User: The target is a DUF6922 domain-containing protein from Planctomycetota.

Target sequence: MISDTVKDIISPCLWGAAVRLLDLEADKFLIIERLLEHGGDRQIEFVLSNYEYADIIRVVRESSYLSSKTVNYWCLFFNLKRENTRCFQKQYRHLSPPF

Starting minibinder sequence: LRKLLNRIKFRMMKAVGSAKHPAINALHQQLVAFFEAGGTDLEAMLEKAAADMRKNGVSEEVIQKLIQVTRETIEEDKANQ

The predicted pose of the binder on its target:
């Protein structure tokens, strides 16, 4: 199902995952969040080219994996309110990493 | 269409080096409206967008970067059809 070209794009961001077993639709939340957090321009353009807007913003809002820096960037990109994201909701104020 | 427009916006932000430049959002909105209306003359739309940006005090350097990235990305998309 996943082509070798697609595997080459996504595999650098999915260390420890069995990339050949991923389904681009069923695993879209994982793929999007890892590529937005760890990817360069090629990975980001893959996400923007291959996933629907609604799926991408759901990840930006709901991911517990994305750093605050990444969430802030994509909120600016999509004109989203940071307070509507899991990263910036106050329940994690004591657990936030120092950086 | 939406995917193309998101790619253009990403490349505009890379070209300017900022996600916050208000000209990026303005041009992106104009592109959305152009394609949703079934527009046929991209170069005329880009010239009008450049004039609008100039009136709003955007530097010529930024204007040309945004216009060129937009043009190149659309041409790239046509070539890959």
């Amino acid at each position: 199902m996943i082509s070798d070209t697609v595997k080459d794009i996504i595999s650098p961001c999915l260390w420890g995952a069995a990339v050949r077993l991923l389904d681009l639709e069923a695993d879209k939340f994982l793929i999007i969040e890892r590529l937005l957090e760890h990817g360069g321009d090629r990975q980001i353009e893959f996400v923007l080219s291959n996933y629907e807007y609604a799926d991408i913003i759901r990840v930006v809002r709901e991911s517990s994996y994305l750093s605050s820096k990444t969430v802030n960037y994509w909120c600016l990109f999509f004109n989203l309110k940071r307070e509507n994201t899991r990263c910036f909701q106050k329940q994690y104020r004591h657990l936030s990493p120092p950086f | 269409l939406r995917k193309l427009l998101n790619r253009i916006k990403f490349r505009m932000m890379k070209a300017v080096g900022s996600a916050k430049h208000p000209a990026i959002n303005a041009l992106h909105q104009q592109l959305v409206a152009f394609f949703e209306a079934g527009g046929t003359d991209l170069e005329a739309m880009l010239e009008k967008a450049a004039a609008d940006m100039r009136k709003n005090g955007v530097s010529e350097e930024v204007i040309q970067k945004l216009i060129q990235v937009t043009r190149e990305t659309i041409e790239e998309d046509k070539a890959n059809q």

Advisor: The structures and binding changes discussed here are computational predictions, not experimental observations.

User: In the first trial, how does K3F+M12F alter the binder's interaction with the target?

Advisor: The predicted interaction is diminished. Binder K3, in the first helix, rests against target S49 and forms a salt bridge with E52, while binder M12 has no steady contact. Phenylalanine cannot pair with a charge, which may explain the loss, but the variant has no reliable pose and either mutation could be responsible. The starting design remains the template, meaning the best design so far, on which each trial builds.

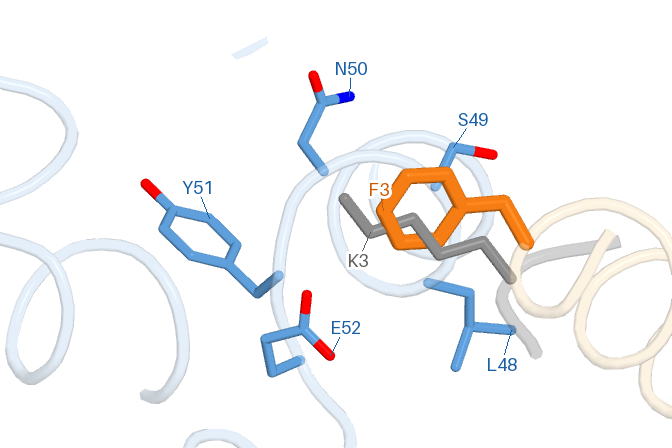
K3F beside target L48 through E52, with the old side chain gray, the new one orange and target residues blue. Throughout, dashed lines are the polar contacts of just the one model drawn; the text goes by what most predictions agree on, which may be fewer bonds.

User: Which direction does affinity move with K14L+K20H?

Advisor: Downward, in the prediction. Binder K14, in the first helix, makes a salt bridge with target D41, and binder K20, in a loop, only grazes target L76. Leucine removes the charge facing D41, a plausible cost, though the model cannot place this variant confidently and the two effects are not separated. Neither mutation is kept.

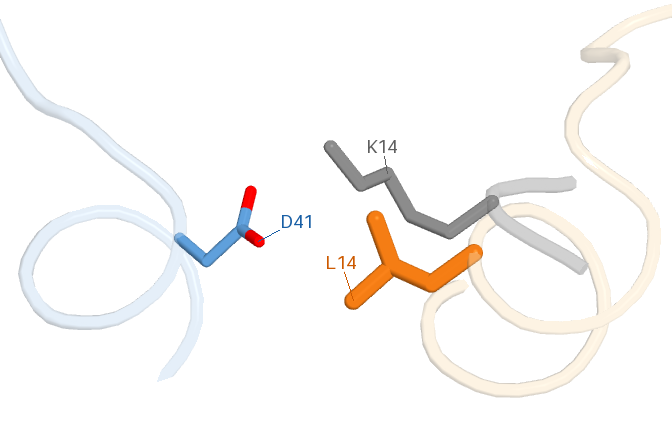
K14L shown with target D41.

User: Would K9R help or hurt the interaction?

Advisor: It is predicted to hurt. Binder K9, in the first helix, lies against target F77 and hydrogen-bonds to its backbone. Arginine keeps the positive charge, yet yields no dependable pose. This suggests that the shape of lysine and its compact amine matter beyond charge alone, and K9 stays.

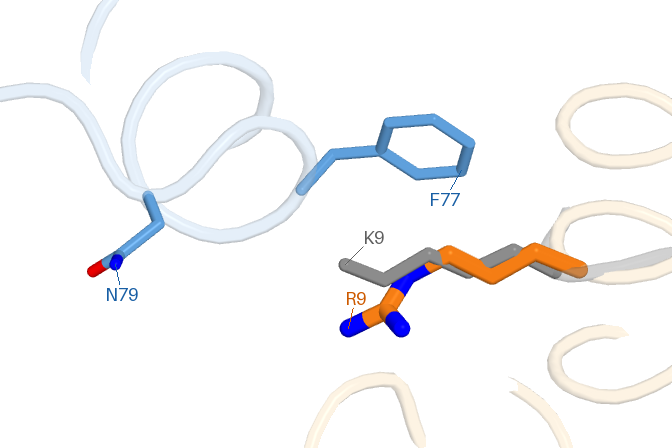
K9R shown with target F77 and N79.

User: What does H21F do to the interaction?

Advisor: It enhances the modelled interaction. Binder H21, in the second helix, has no steady partner, whereas F21 packs against target L76. Binder M13 also gains contact with target Y73. A nonpolar ring probably suits the leucine surface better than polar histidine does, extending the interface beyond the first helix. H21F joins the template.

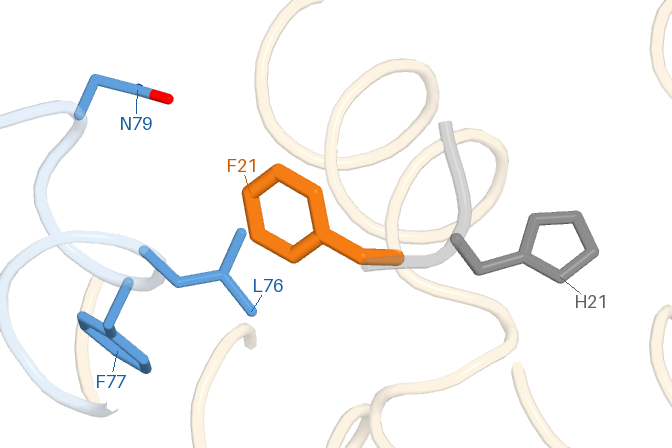
H21F shown with target L76, F77 and N79.

User: Which way does K9L move the affinity?

Advisor: Predicted affinity goes down. Leucine still touches target F77, and binder N6 picks up contact with target L48, but the hydrogen bond to the F77 backbone disappears. Leucine's side chain has no donor, and packing alone apparently does not make up for that. The template keeps K9.

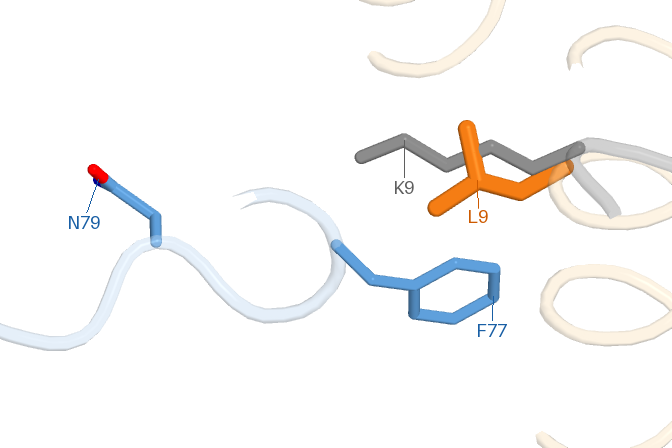
K9L beside target F77 and N79.

User: Does K14R+S18I help or hurt?

Advisor: It helps, according to the model. Binder R14 preserves the packing and salt bridge that lysine makes with target D41. In the binder's loop, S18 has no lasting contact, while I18 settles against target Y73 and L76. That added hydrophobic contact is a plausible source of the gain, although this trial cannot divide the credit. Both mutations are carried forward.

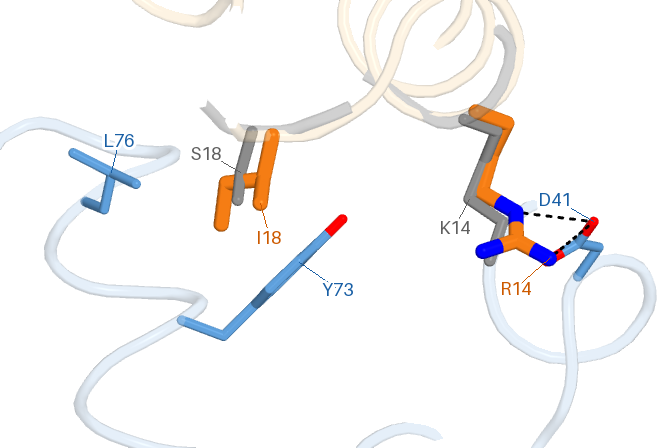
K14R+S18I shown with target D41, Y73 and L76.

User: How does K3Y change the interaction?

Advisor: The computed interaction is greatly diminished. Binder K3 lies against target S49 and E52 and pairs with the latter's negative charge. With tyrosine there is no trustworthy bound arrangement to inspect, but a bulky neutral ring is presumably a poor replacement for that flexible, charged side chain. K3 is retained.

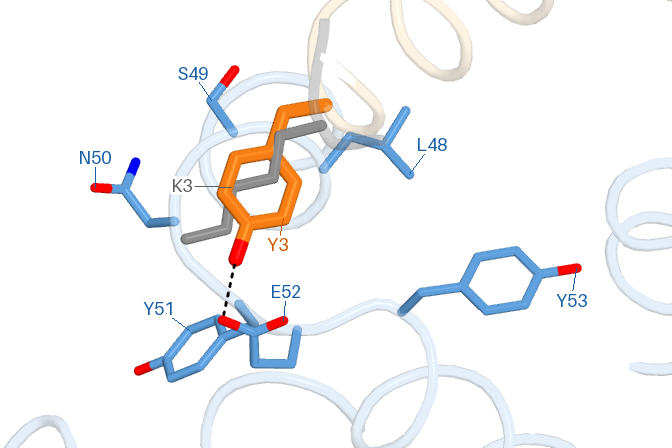
K3Y beside target L48 through Y53.

User: Where does affinity go with I18G?

Advisor: It is expected to fall. Glycine gives up the contacts that binder I18 makes with target Y73 and L76, and it may also loosen the loop. This supports a contribution from isoleucine itself, without showing whether K14R adds anything. I18 stays in the template.

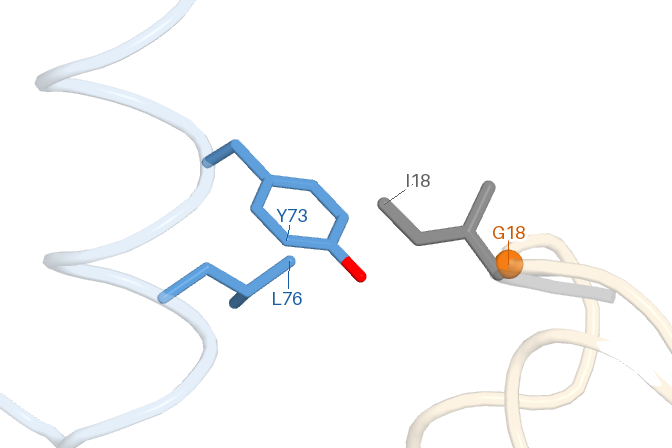
I18G shown with target Y73 and L76.

User: Would F21L help or hurt binding?

Advisor: Neither, really: predicted binding is about the same. Binder F21 sits against target L76, while the smaller leucine only brushes it. The position may tolerate different hydrophobic side chains, though the contacts do not explain why lighter packing costs so little. The template keeps F21.

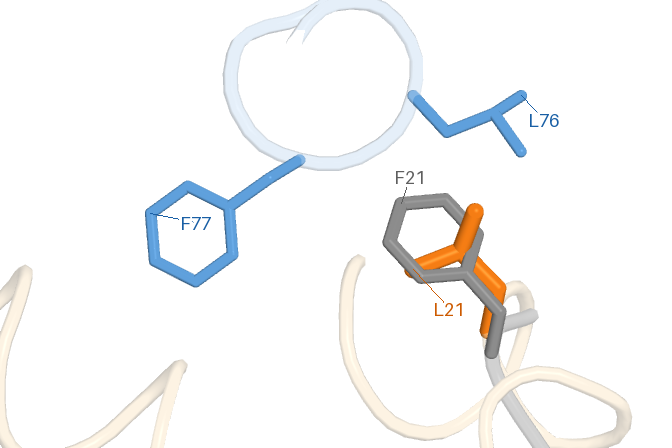
F21L shown with target L76 and F77.

User: How is the interaction altered by R11Y?

Advisor: It is sharply weakened in the prediction. Binder R11, in the first helix, both packs against target E45 and forms a salt bridge with it. The tyrosine variant cannot be positioned with confidence. Leaving that glutamate without its positive partner is a likely reason for the loss, and R11 stays.

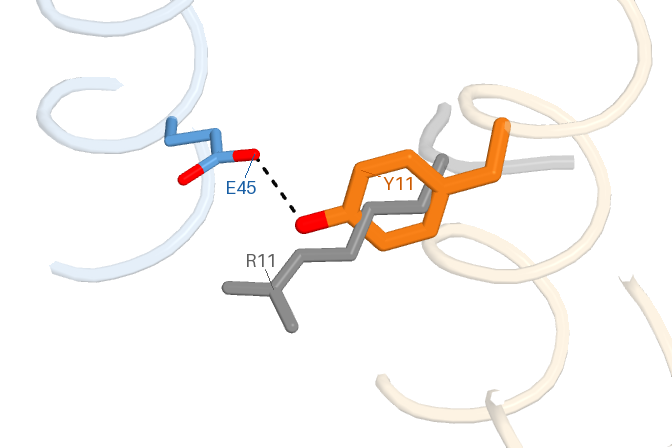
R11Y shown with target E45.

User: In which direction does K3H shift affinity?

Advisor: Downward, by the model's estimate. Histidine keeps contact with target S49 and adds a hydrogen bond to its backbone, but loses lysine's packing and salt bridge with target E52. Histidine is shorter and mostly neutral, and its new bond seems not to repay the lost charge pair. The template is unchanged.

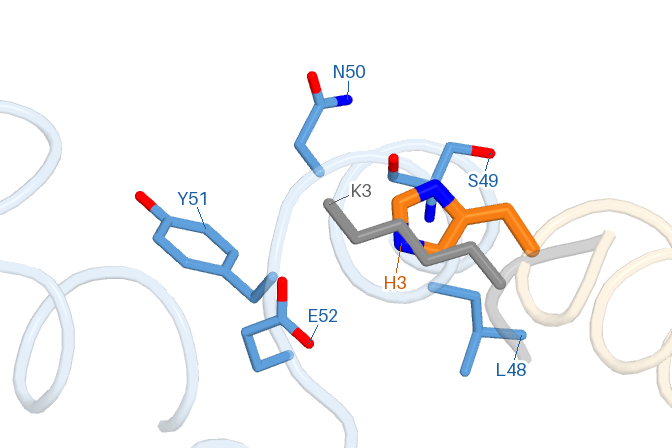
K3H beside target L48 through E52.

User: Is F10W a help or a hindrance?

Advisor: A large hindrance to predicted binding. Binder F10, in the first helix, sits at the center of the interface among target D41, I44, E45, L48 and F77. Tryptophan keeps those neighbors and also reaches target Y73 and W74, so lost contacts do not explain the result. The larger ring may fit the space awkwardly, and touching more residues need not mean fitting better. F10 is retained.

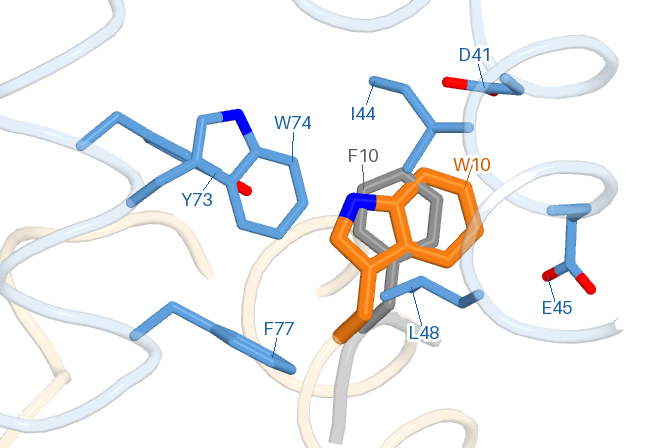
F10W among target D41, I44, E45, L48, Y73, W74 and F77.

User: What effect does K9V have on the interaction?

Advisor: The modelled interaction is much weaker, and the variant has no reliable pose. Valine's short side chain cannot supply the hydrogen bond from binder K9 to the backbone of target F77. It also branches close to the main chain, which helices tend to disfavor, and this may be why the penalty is large. K9 stays.

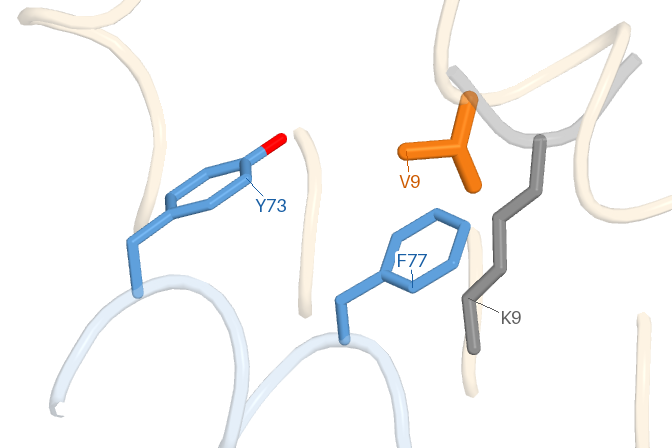
K9V shown with target Y73 and F77.

User: Which way does affinity move with L1M?

Advisor: Upward, in the prediction. This residue lies in the loop at the binder's N-terminus, and neither leucine nor methionine holds a steady contact with the target, so the contacts do not explain the gain. L1M enters the template.

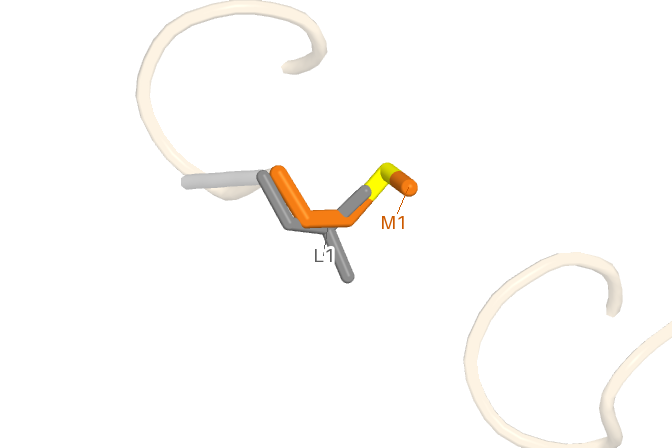
L1M, with no target residue close enough to be drawn.

User: Would F10R help or hurt the interaction?

Advisor: It is predicted to hurt badly. In the current template, binder F10 touches target I44, L48, W74 and F77 as well as the acidic D41 and E45. Those acids might seem to invite arginine, but the model finds no convincing placement for the variant. The site probably needs a nonpolar ring, and burying a charge among hydrophobic residues is generally costly. F10 stays.

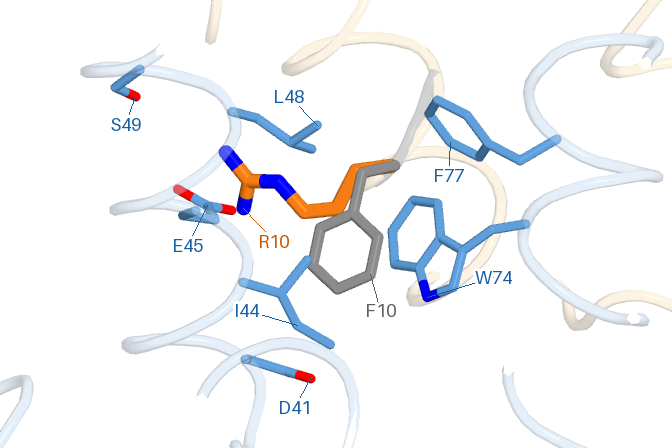
F10R laid onto the earlier design's pose, with target D41, I44, E45, L48, S49, W74 and F77.

User: How does K3R+I18F alter the interaction?

Advisor: The predicted interaction is diminished. Binder R3 keeps the salt bridge with target E52, hydrogen-bonds to the backbone of S49, and packs against N50 in place of S49. Binder F18 meets target Y73 and L76, as isoleucine does. With the main contacts preserved, there is no clear cause, and neither mutation can be singled out. Both are left out of the template.

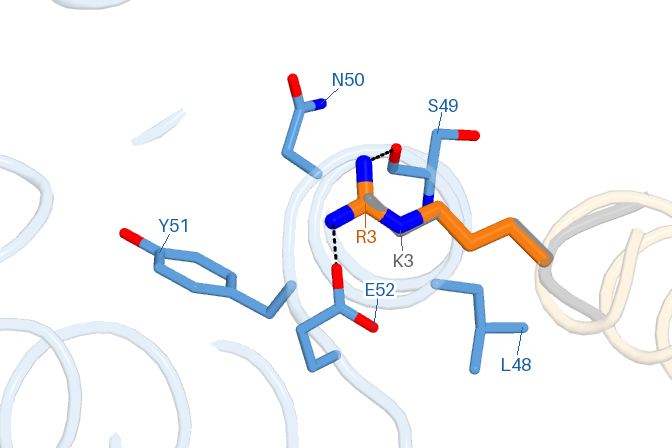
K3R beside target L48 through E52.

User: Which direction does affinity take with F10Y?

Advisor: Computed affinity moves down. Tyrosine retains all of phenylalanine's packing partners and adds a hydrogen bond to target D41. The hydroxyl may crowd the site, or cost more to strip of water than the bond returns. Either reading fits the tryptophan and arginine trials, which also add size and polarity here. The template keeps F10.

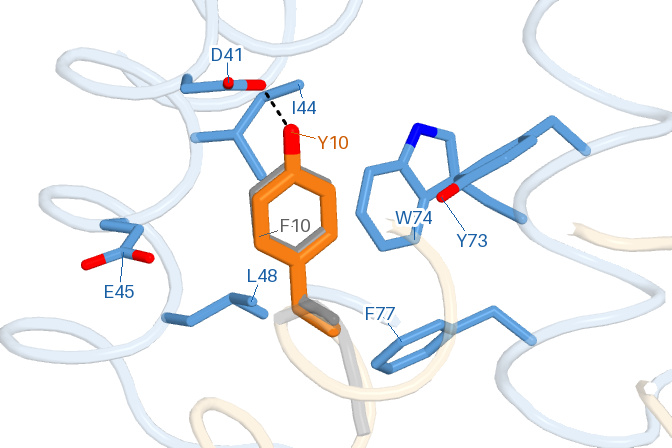
F10Y among target D41, I44, E45, L48, Y73, W74 and F77.

User: Which design is best overall?

Advisor: The one carrying L1M+K14R+S18I+H21F. Its predicted binding is far better than that of the starting design, and its interface is modelled with confidence.

Final sequence: MRKLLNRIKFRMMRAVGIAKFPAINALHQQLVAFFEAGGTDLEAMLEKAAADMRKNGVSEEVIQKLIQVTRETIEEDKANQ

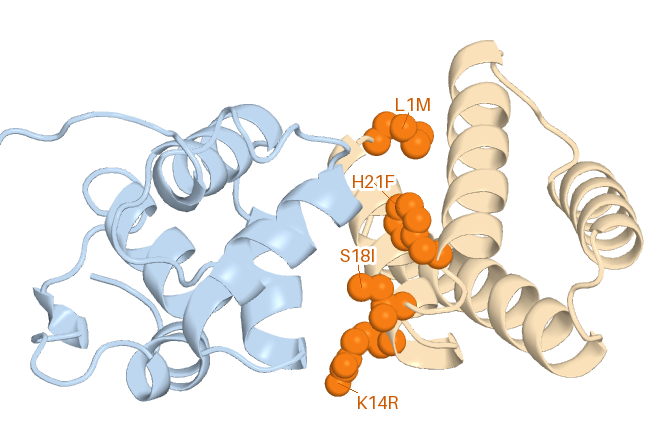
The final complex, with the target pale blue, the binder pale orange and the side chains that differ from the start as orange spheres.

User: What does this target want from a binder?

Advisor: The predictions favor a helix with phenylalanine at binder position 10, seated against target I44, L48, W74 and F77. Around it they favor positive side chains facing the target's acids: binder K3 with target E52, binder R11 with target E45, and arginine or lysine at binder position 14 with target D41, though position 14 is only tested in paired mutations. Position 9 does best with lysine, which reaches the backbone of target F77. Binder R2 touches target Y53, and binder N6 and M13 touch target F77, but no trial tests their preferences.

Beyond that helix, the model favors hydrophobic cover for target Y73 and L76, from isoleucine at binder position 18 and phenylalanine or leucine at 21. It also prefers methionine to leucine at position 1, for no reason visible at the interface.

The predictions argue against trading the salt bridges for neutral side chains, replacing K9 even with arginine, stripping the side chain from position 18, or putting a larger or more polar residue at position 10, even when it adds contacts or a hydrogen bond.